Fitting a nanobody to a polar patch on a methyltransferase

A polar protein surface is a demanding place to bind. Its side chains and exposed backbone already form hydrogen bonds with water, and a binder has to replace whatever it displaces. The site here was such a patch, made of helices and adjoining loops with a few nonpolar residues among the polar ones, on a putative cobalt-precorrin-6B C(15)-methyltransferase (decarboxylating) from Methanosarcinales. All structures and effects on binding described here were computed, and none was measured.

Target sequence: MGLRGVPTKEEVLAIALFKLALKGDDIVLDIGCGTGTVSLAVSNYVKKVVAIDRRREAIDVASAKIRGSENIELMEGEAKDLIPEIKSFNKAFVGGTGGLEDVLKLIRRCETIVVNAARIEVASQAVETMKDLRIFKEALIINVSKSYDLAGGIAFRSLNPVFMVVGGCL

Starting nanobody: QVQLQESGGGLVQPGGSLRLSCIASGRTFEVYAMGWFRQVPGKERTFVSGITINGDNTYYVNSVKGRFTISRDRAKNTVYLQMNSLKPEDTAVYYCAARSLTDGYQYWGQGTQVTVSS

Modelled complex:
């Protein structure tokens, strides 16, 4: 594996899928796709996923994960450079990218956009940019605590919060 | 865990038809995206066809487009592969597979043999 970064946790993924409100005819961008977890999950519901990551190692890991998924297209490169080459899409998930402001401008016509951020600065930039574009809908802080065994009982370990910013036209 | 059981394989002449069935069972009520794969002895398993969770989209390897049709009956937890205009090149063991939401095709049946021969 070797890919740095934390895969999207299943609880956060479930919320993202709910906010995306996927339909069978959707074409969805997965921007900063990492290991491909979001792309794979989304591909079960939609016509097509276009997954973008600038990191070759991420593309290699995602390619292995999505083997046999015929409706996912992987693209290696900068999202801001690749998105103009994509003929059609109506929803987007943004897991991490350089040039977030430029990316949001390029996808502003999407029906739904979900941005996942680990850093509050990135979430703040997403909120401000979406408000400037008049596509902001809501922001969430997602806190998950997982149980573990401690001295024969159950204790909880908190995971780092995830900031989710939802936007889109409509 | 989900358990998959294929049926409907057999011997058929070139140009003939077969319908494969795959029944999914298990303790979870989640509906899986489903696929069919095939394997010729000495070679790796290859994708044939897939269908999304709700059945809205279907996918085919180019060599079977127009001849094979995947469908699903969600009430019966069954996936079908209608194979028409069969060719000797379609001879293989056919496997039904279910896609895990996060890890791809992880659940597999035992396979059913399809043989196309004069």
């Amino acid at each position: 594996m070797g890919l740095r970064g934390v895969p999207t946790k299943e609880e956060v993924l479930a919320i993202a899928l709910f906010k995306l409100a996927l339909k069978g005819d959707d074409i969805v961008l997965d921007i900063g796709c990492g290991t491909g977890t979001v792309s794979l999950a989304v591909s079960n519901y939609v016509k097509k996923v276009v997954a973008i990551d600038r990191r070759r190692e991420a593309i290699d890991v995602a390619s292995a994960k999505i083997r046999g998924s015929e409706n996912i297209e992987l693209m290696e490169g900068e999202a801001k450079d690749l998105i103009p080459e994509i003929k059609s899409f109506n929803k987007a998930f943004v897991g991490g990218t350089g040039g977030l402001e430029d990316v949001l401008k390029l996808i502003r016509r999407c029906e739904t956009i979900v941005v996942n951020a680990a850093r509050i600065e990135v979430a703040s930039q997403a909120v401000e940019t979406m408000k400037d574009l008049r596509i902001f809908k809501e922001a969430l802080i997602i806190n998950v605590s997982k149980s573990y065994d401690l001295a024969g009982g159950i204790a909880f370990r908190s995971l780092n919060p995830v900031f989710m910013v939802v936007g889109g036209c409509l | 865990q989900v358990q998959l059981q294929e049926s409907g394989g057999g011997l058929v002449q070139p140009g003939g038809s077969l319908r494969l069935s795959c029944i999914a069972s298990g303790r979870t009520f989640e509906v899986y995206a489903m696929g069919w794969f095939r394997q010729v002895p000495g070679k790796e398993r290859t994708f044939v066809s897939g269908i999304t969770i709700n059945g809205d989209n279907t996918y085919y390897v180019n060599s079977v487009k127009g001849r094979f049709t995947i469908s699903r009956d969600r009430a019966k937890n069954t996936v079908y592969l209608q194979m028409n205009s069969l060719k000797p090149e379609d001879t293989a063991v056919y496997y039904c597979a279910a896609r895990s939401l996060t890890d791809g095709y992880q659940y597999w049946g035992q396979g059913t043999q399809v043989t196309v021969s004069s």

Residues are numbered sequentially along each chain, without an antibody numbering scheme. The nanobody began with its CDR2 loop against the target's Gly24, Asn44 to Lys47, Glu70 and Asn71, while CDR3 reached from Thr37 to Ser43 and across to Lys65, Gly68 and Ser69. Each trial altered the nanobody and was compared with the reference, the best design up to that point.

Trial 1 combined Y59G in CDR2 with R99Y in CDR3. Tyr59 hydrogen-bonded to the target's Asn71 and the backbone of Val46 and Lys47, and lay against Glu70. Arg99 bonded to the target's Ser43 and Ser69. Predicted binding was much weaker, and no reliable pose emerged. Losing polar contacts from both loops was a plausible cause, though the pair could not show which swap mattered more.

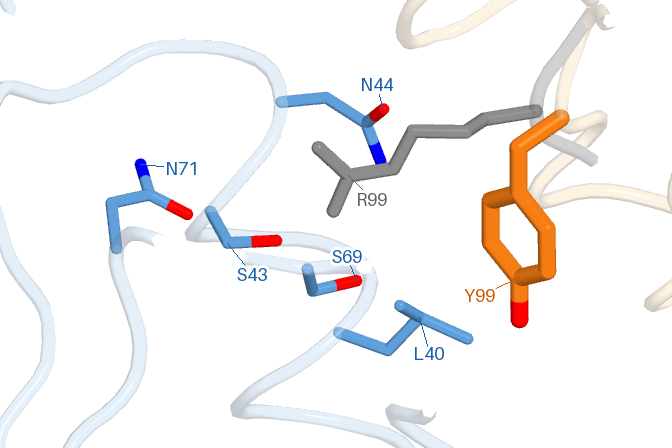
R99Y overlaid on the earlier pose near the target's Ser43, Asn44 and Ser69, with the old side chain gray, the new one orange and target residues blue. Only one of the repeated predictions is pictured each time, with dashes for its possible hydrogen bonds; the text follows the consensus of the predictions, so the two can differ.

Trial 2 paired I53A in CDR2 with D103S in CDR3. Ile53 rested on the target's Asn44 and Tyr45, with a backbone-to-backbone bond to Asn44, and Asp103 formed a salt bridge with the target's Lys65. Predicted binding became stronger, and both swaps entered the reference. Ala53 kept the backbone bond and the Tyr45 contact, while Ser103 only grazed Leu40. The nanobody's Thr102 lost a backbone bond to Lys65, but its Ala33 gained one to Asn44 and its Tyr105 bonded to Glu70. Smaller side chains may have let the loops settle differently, although neither swap could be credited alone.

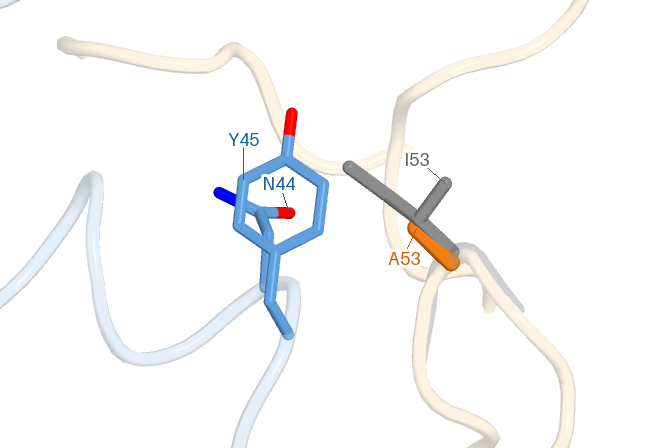
I53A beside the target's Asn44 and Tyr45.

Trial 3 made two CDR3 swaps, T102W and Y105H. Thr102 brushed the target's Leu13, Leu40 and Lys65, while Tyr105 lay on Gly68 and bonded to Glu70. The pair left predicted binding far weaker, with no trustworthy placement of the nanobody. Tryptophan may have been too bulky, or histidine too short to reach Glu70.

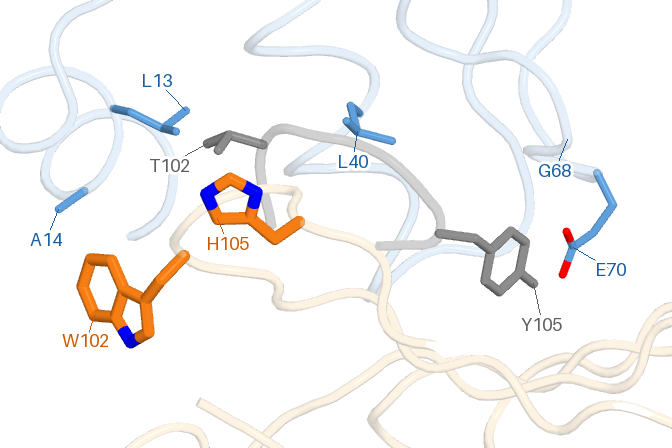
T102W and Y105H overlaid on the earlier pose near the target's Leu13, Leu40, Gly68 and Glu70.

Trial 4 tested Y59D alone. In the reference, Tyr59 bonded to the target's Asn71 and Lys47 backbone and sat against Glu70. Predicted binding was much weaker, and the model found no convincing complex. Aspartate lacks tyrosine's reach and hydroxyl donor, and it would probably have put negative charge near Glu70.

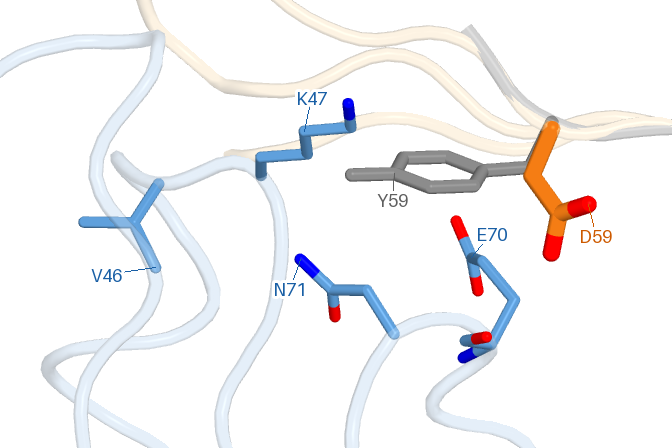
Y59D overlaid on the earlier pose among the target's Val46, Lys47, Glu70 and Asn71.

In trial 5, Y105V replaced the tyrosine that touched the target's Gly68 and bonded to Glu70. This also gave far weaker predicted binding. Val105 made no lasting contact, and the nanobody shifted. Its framework residue Phe47 moved from the target's Glu70 to Gly24, and its Ala33 and Thr52 lost interactions with Asn44. The long, hydroxyl-tipped tyrosine had apparently helped fix the orientation of the whole binder.

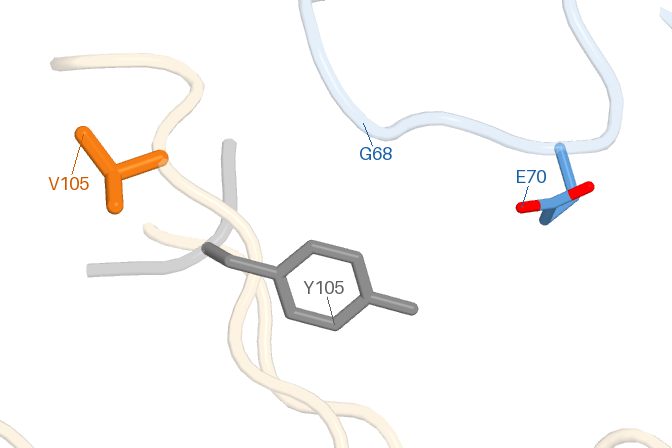
Y105V with the target's Gly68 and Glu70.

Trial 6 introduced T102P where threonine lightly touched the target's Leu13, Leu40 and Lys65. Much weaker predicted binding followed, without a dependable pose. Such faint contacts did not explain the loss. Proline restricts the backbone and removes its amide hydrogen, so it may have disturbed the shape of CDR3, as tryptophan's bulk might have done earlier.

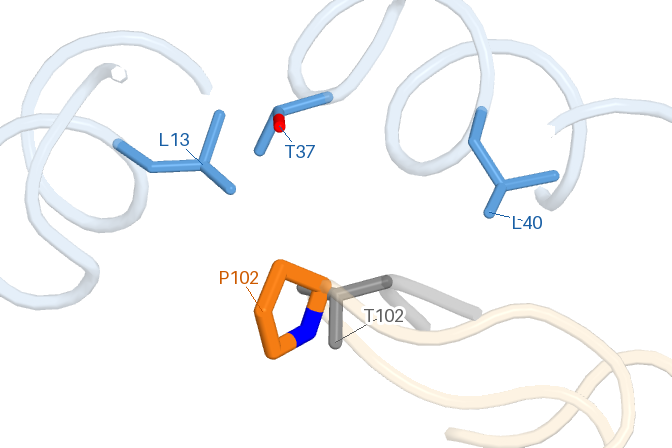
T102P near the target's Leu13, Thr37 and Leu40.

Trial 7 was L101G, in CDR3. Leu101 nestled against the target's Ala41 and Tyr45 and made a backbone-to-backbone bond with Ala41. Predicted binding came out far weaker. Gly101 kept that bond and added a backbone bond to Asn44, which the nanobody's Arg99 now also bonded to, while Ala33 lost its own. These rearranged hydrogen bonds seemingly could not replace leucine's nonpolar packing, and glycine may also have loosened the loop.

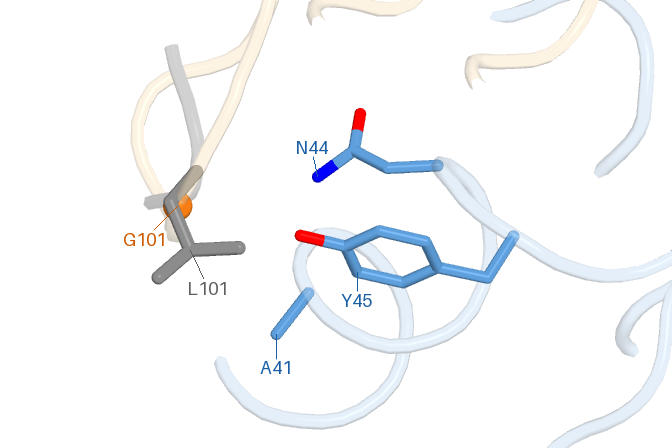
L101G beside the target's Ala41, Asn44 and Tyr45.

Trial 8 made the CDR2 swap N57S. Asn57 bonded to the backbone of the target's Gly24 and leaned on Lys47. Predicted binding was stronger, and Ser57 was carried forward. Serine preserved the Gly24 bond without the Lys47 contact. Elsewhere, the nanobody's Ala53 came to rest on Asn44, while Leu101 lost touch with Tyr45. Making the same bond with a smaller side chain may have let CDR2 sit more snugly.

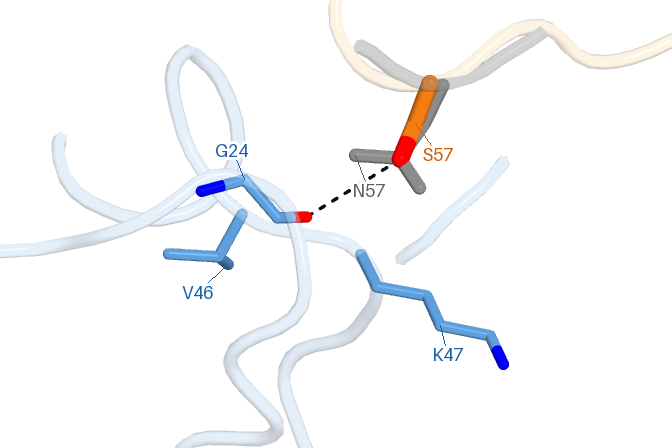
N57S with the target's Gly24, Val46 and Lys47.

Trial 9 combined G50S and Y59V in CDR2. Gly50 scarcely reached the target's Glu70, while Tyr59 bonded to Asn71 and the backbone of Val46 and Lys47. Together the swaps made predicted binding much weaker. Ser50 formed a bond to Glu70, but Val59 merely touched that residue, and the nanobody's Tyr32 and Ala53 lost contact with Asn44. New CDR2 contacts with Gly24 and Val46 did not compensate. Given the result with Y59D, losing tyrosine was the likelier cause, though Ser50 was never tested alone.

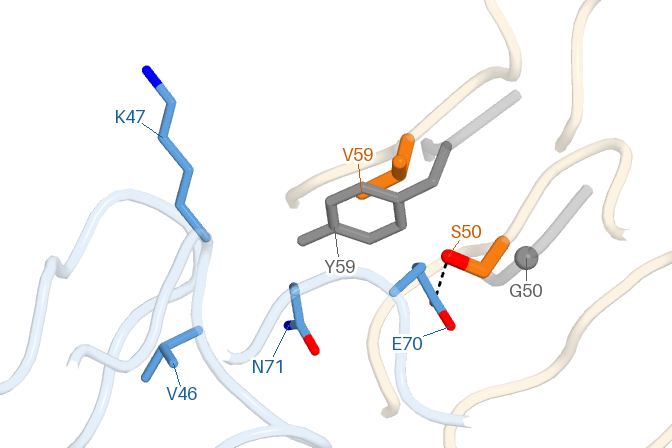
Y59V and G50S near the target's Val46, Lys47, Glu70 and Asn71.

Trial 10 applied T52G to a CDR2 threonine that lay against the target's Asn44. The variant's predicted binding was far weaker, and its pose was uncertain. Glycine would have removed that packing and perhaps made the loop too flexible to hold the neighboring Ala53 backbone in place.

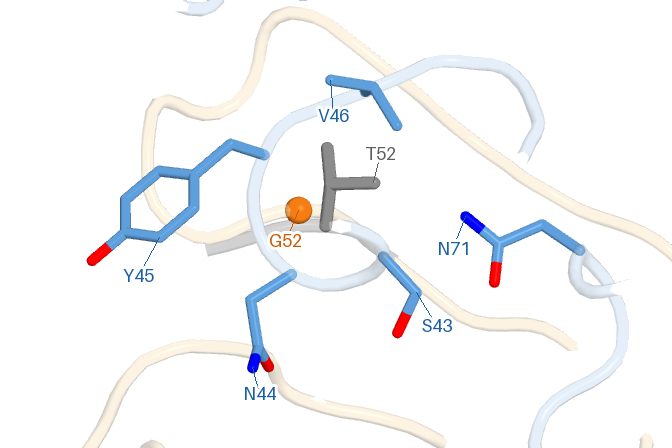
T52G near the target's Ser43, Asn44, Tyr45 and Val46.

Trial 11 tried D56S, at a CDR2 aspartate resting on the target's Gly24. Predicted binding turned out much weaker. Ser56 kept the contact and even added a bond to the Gly24 backbone. However, the nanobody's Leu101 lost its backbone bonds to Ala41 and Asn44 while regaining Tyr45, and Ala53 no longer leaned on Asn44. The local gain seemed to come at the expense of the fit elsewhere.

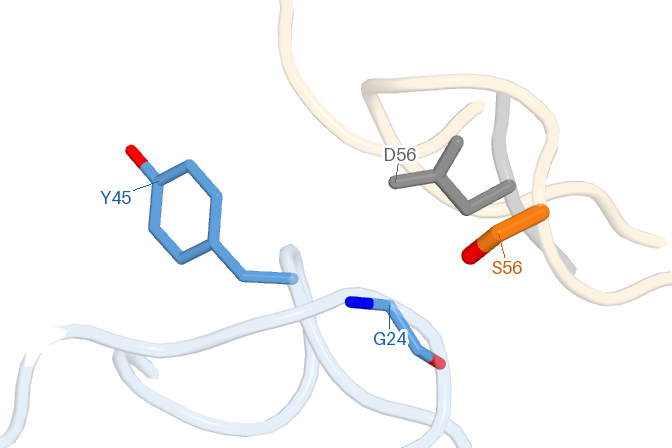
D56S with the target's Gly24 and Tyr45.

Trial 12 was R99L. By then Arg99 bonded to the target's Ser43 and formed a salt bridge with Glu70. With leucine, predicted binding was far weaker and no credible pose remained. Leucine could supply neither interaction, and the tyrosine tried earlier also lacked the charge, suggesting that this polar spot suited a long, positive hydrogen-bond donor.

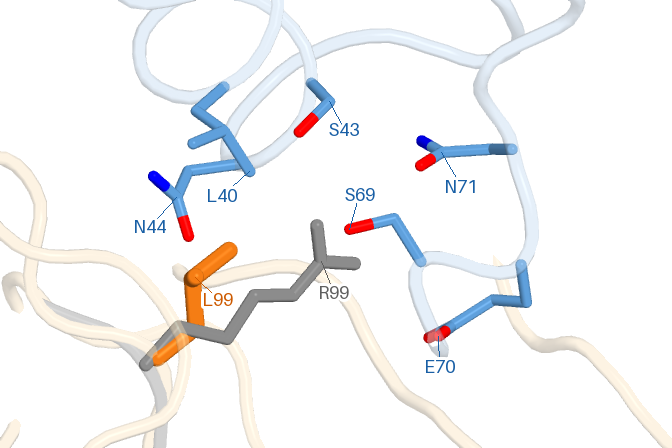
R99L overlaid on the earlier pose near the target's Ser43, Asn44, Ser69 and Glu70.

Trial 13 put Y59L in place of the tyrosine bonded to the target's Val46, Lys47 and Asn71. Predicted binding was again much weaker, with no reliable placement. Nonpolar bulk was evidently not enough. Every replacement tried here lacked both the ring and the hydroxyl, which probably worked together to reach the target's exposed backbone.

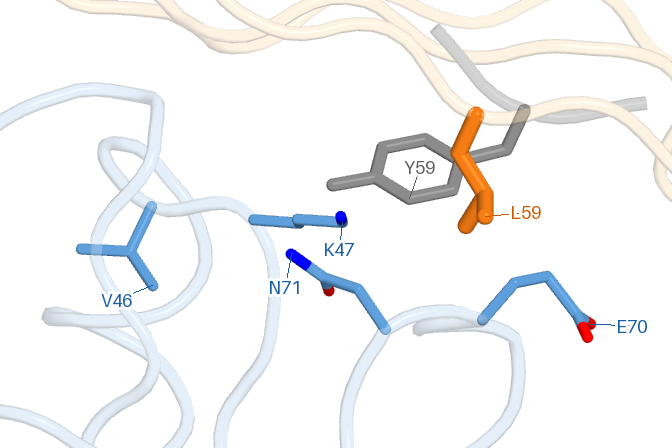
Y59L among the target's Val46, Lys47, Glu70 and Asn71.

Trial 14 lengthened a CDR2 side chain with N54Q. Asn54 only skimmed the target's Tyr45. Predicted binding was essentially unchanged, so the reference kept asparagine. Gln54 touched Tyr45 just as lightly, as might be expected for a similar amide at the rim of the interface.

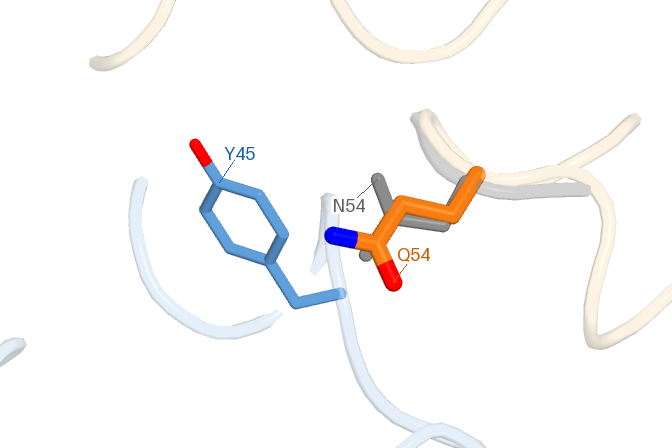
N54Q beside the target's Tyr45.

Trial 15 moved to CDR1 with Y32K. Tyr32 lay against the target's Asn44 and Tyr45. The swap gave stronger predicted binding and joined the reference. Lys32 touched only Asn44, and the nanobody's Leu101 regained its packing on Tyr45. A slimmer, more flexible side chain may have made room for that contact, and no salt bridge appeared that would point to the new charge.

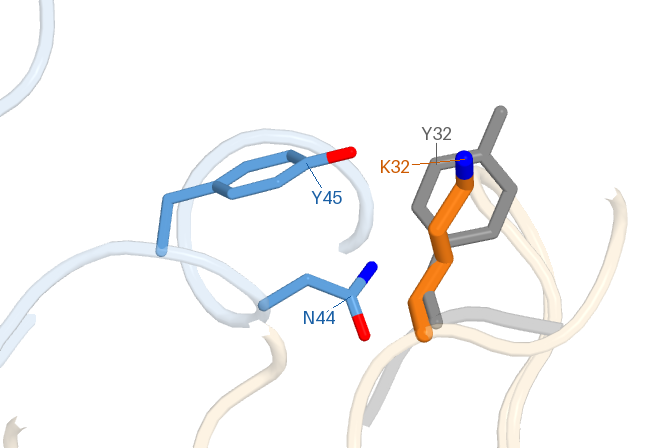
Y32K beside the target's Asn44 and Tyr45.

Trial 16 paired G104P with Y105H in CDR3. Gly104 faintly touched the target's Leu40 and Lys65, and Tyr105 lay against Glu70 and bonded to it. Predicted binding was far weaker, and the complex could not be modelled with confidence. Proline may have forbidden a backbone shape open to glycine, or histidine may have missed Glu70. Neither was tested alone.

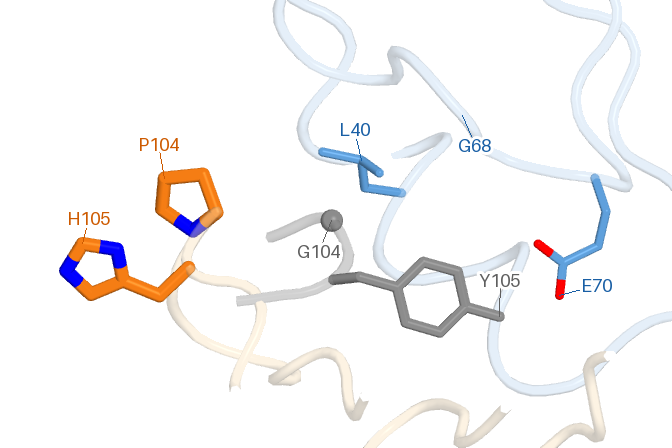
Y105H and G104P overlaid on the earlier pose near the target's Leu40, Gly68 and Glu70.

Trial 17 tested L101R. Leu101 now fitted against the target's Leu17, Ala41 and Tyr45, with backbone bonds to Ala41 and Asn44. Much weaker predicted binding resulted, and no convincing pose was found. Arginine would probably have pushed a long, charged group into a largely nonpolar spot. Like glycine, it could not reproduce leucine's compact fit.

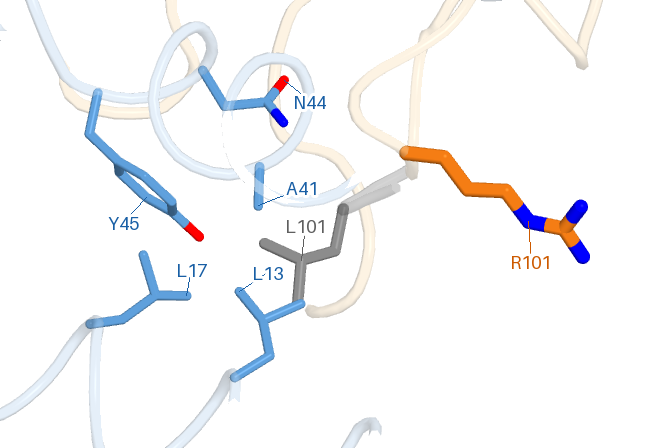
L101R overlaid on the earlier pose among the target's Leu17, Ala41, Asn44 and Tyr45.

The best design overall was the reference from trial 15, carrying Y32K, I53A, N57S and D103S. Its modelled interface was confident, and its predicted binding was much stronger than that of the starting nanobody.

Final sequence: QVQLQESGGGLVQPGGSLRLSCIASGRTFEVKAMGWFRQVPGKERTFVSGITANGDSTYYVNSVKGRFTISRDRAKNTVYLQMNSLKPEDTAVYYCAARSLTSGYQYWGQGTQVTVSS

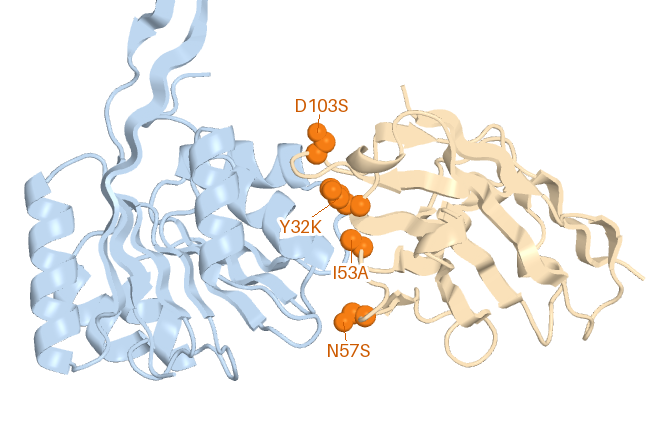
The whole final complex, with the target pale blue, the nanobody pale orange and the side chains that differ from the start shown as orange spheres.

For this target, the predictions favored a close fit around its Asn44, which received backbone bonds from the nanobody's Ala33, Ala53, Ser100 and Leu101 and side-chain packing from Thr52. They favored tyrosine at binder position 59 to reach the target's Asn71 and the backbone of Val46 and Lys47, tyrosine at 105 for Glu70, and arginine at 99 for Ser43 and its polar surroundings. The target's nonpolar patch of Leu17, Ala41 and Tyr45 was best served by leucine at 101.

Around those anchors, the predictions preferred slimmer side chains: lysine at 32, serine at 57, and alanine at 53 together with serine at 103, even at the cost of the salt bridge to the target's Lys65. They argued against shortening either anchoring tyrosine, putting leucine at 99, glycine at 52 or 101, arginine at 101, proline at 102 or serine at 56. An added hydrogen bond was no guarantee of stronger predicted binding when packing or backbone bonds elsewhere were lost.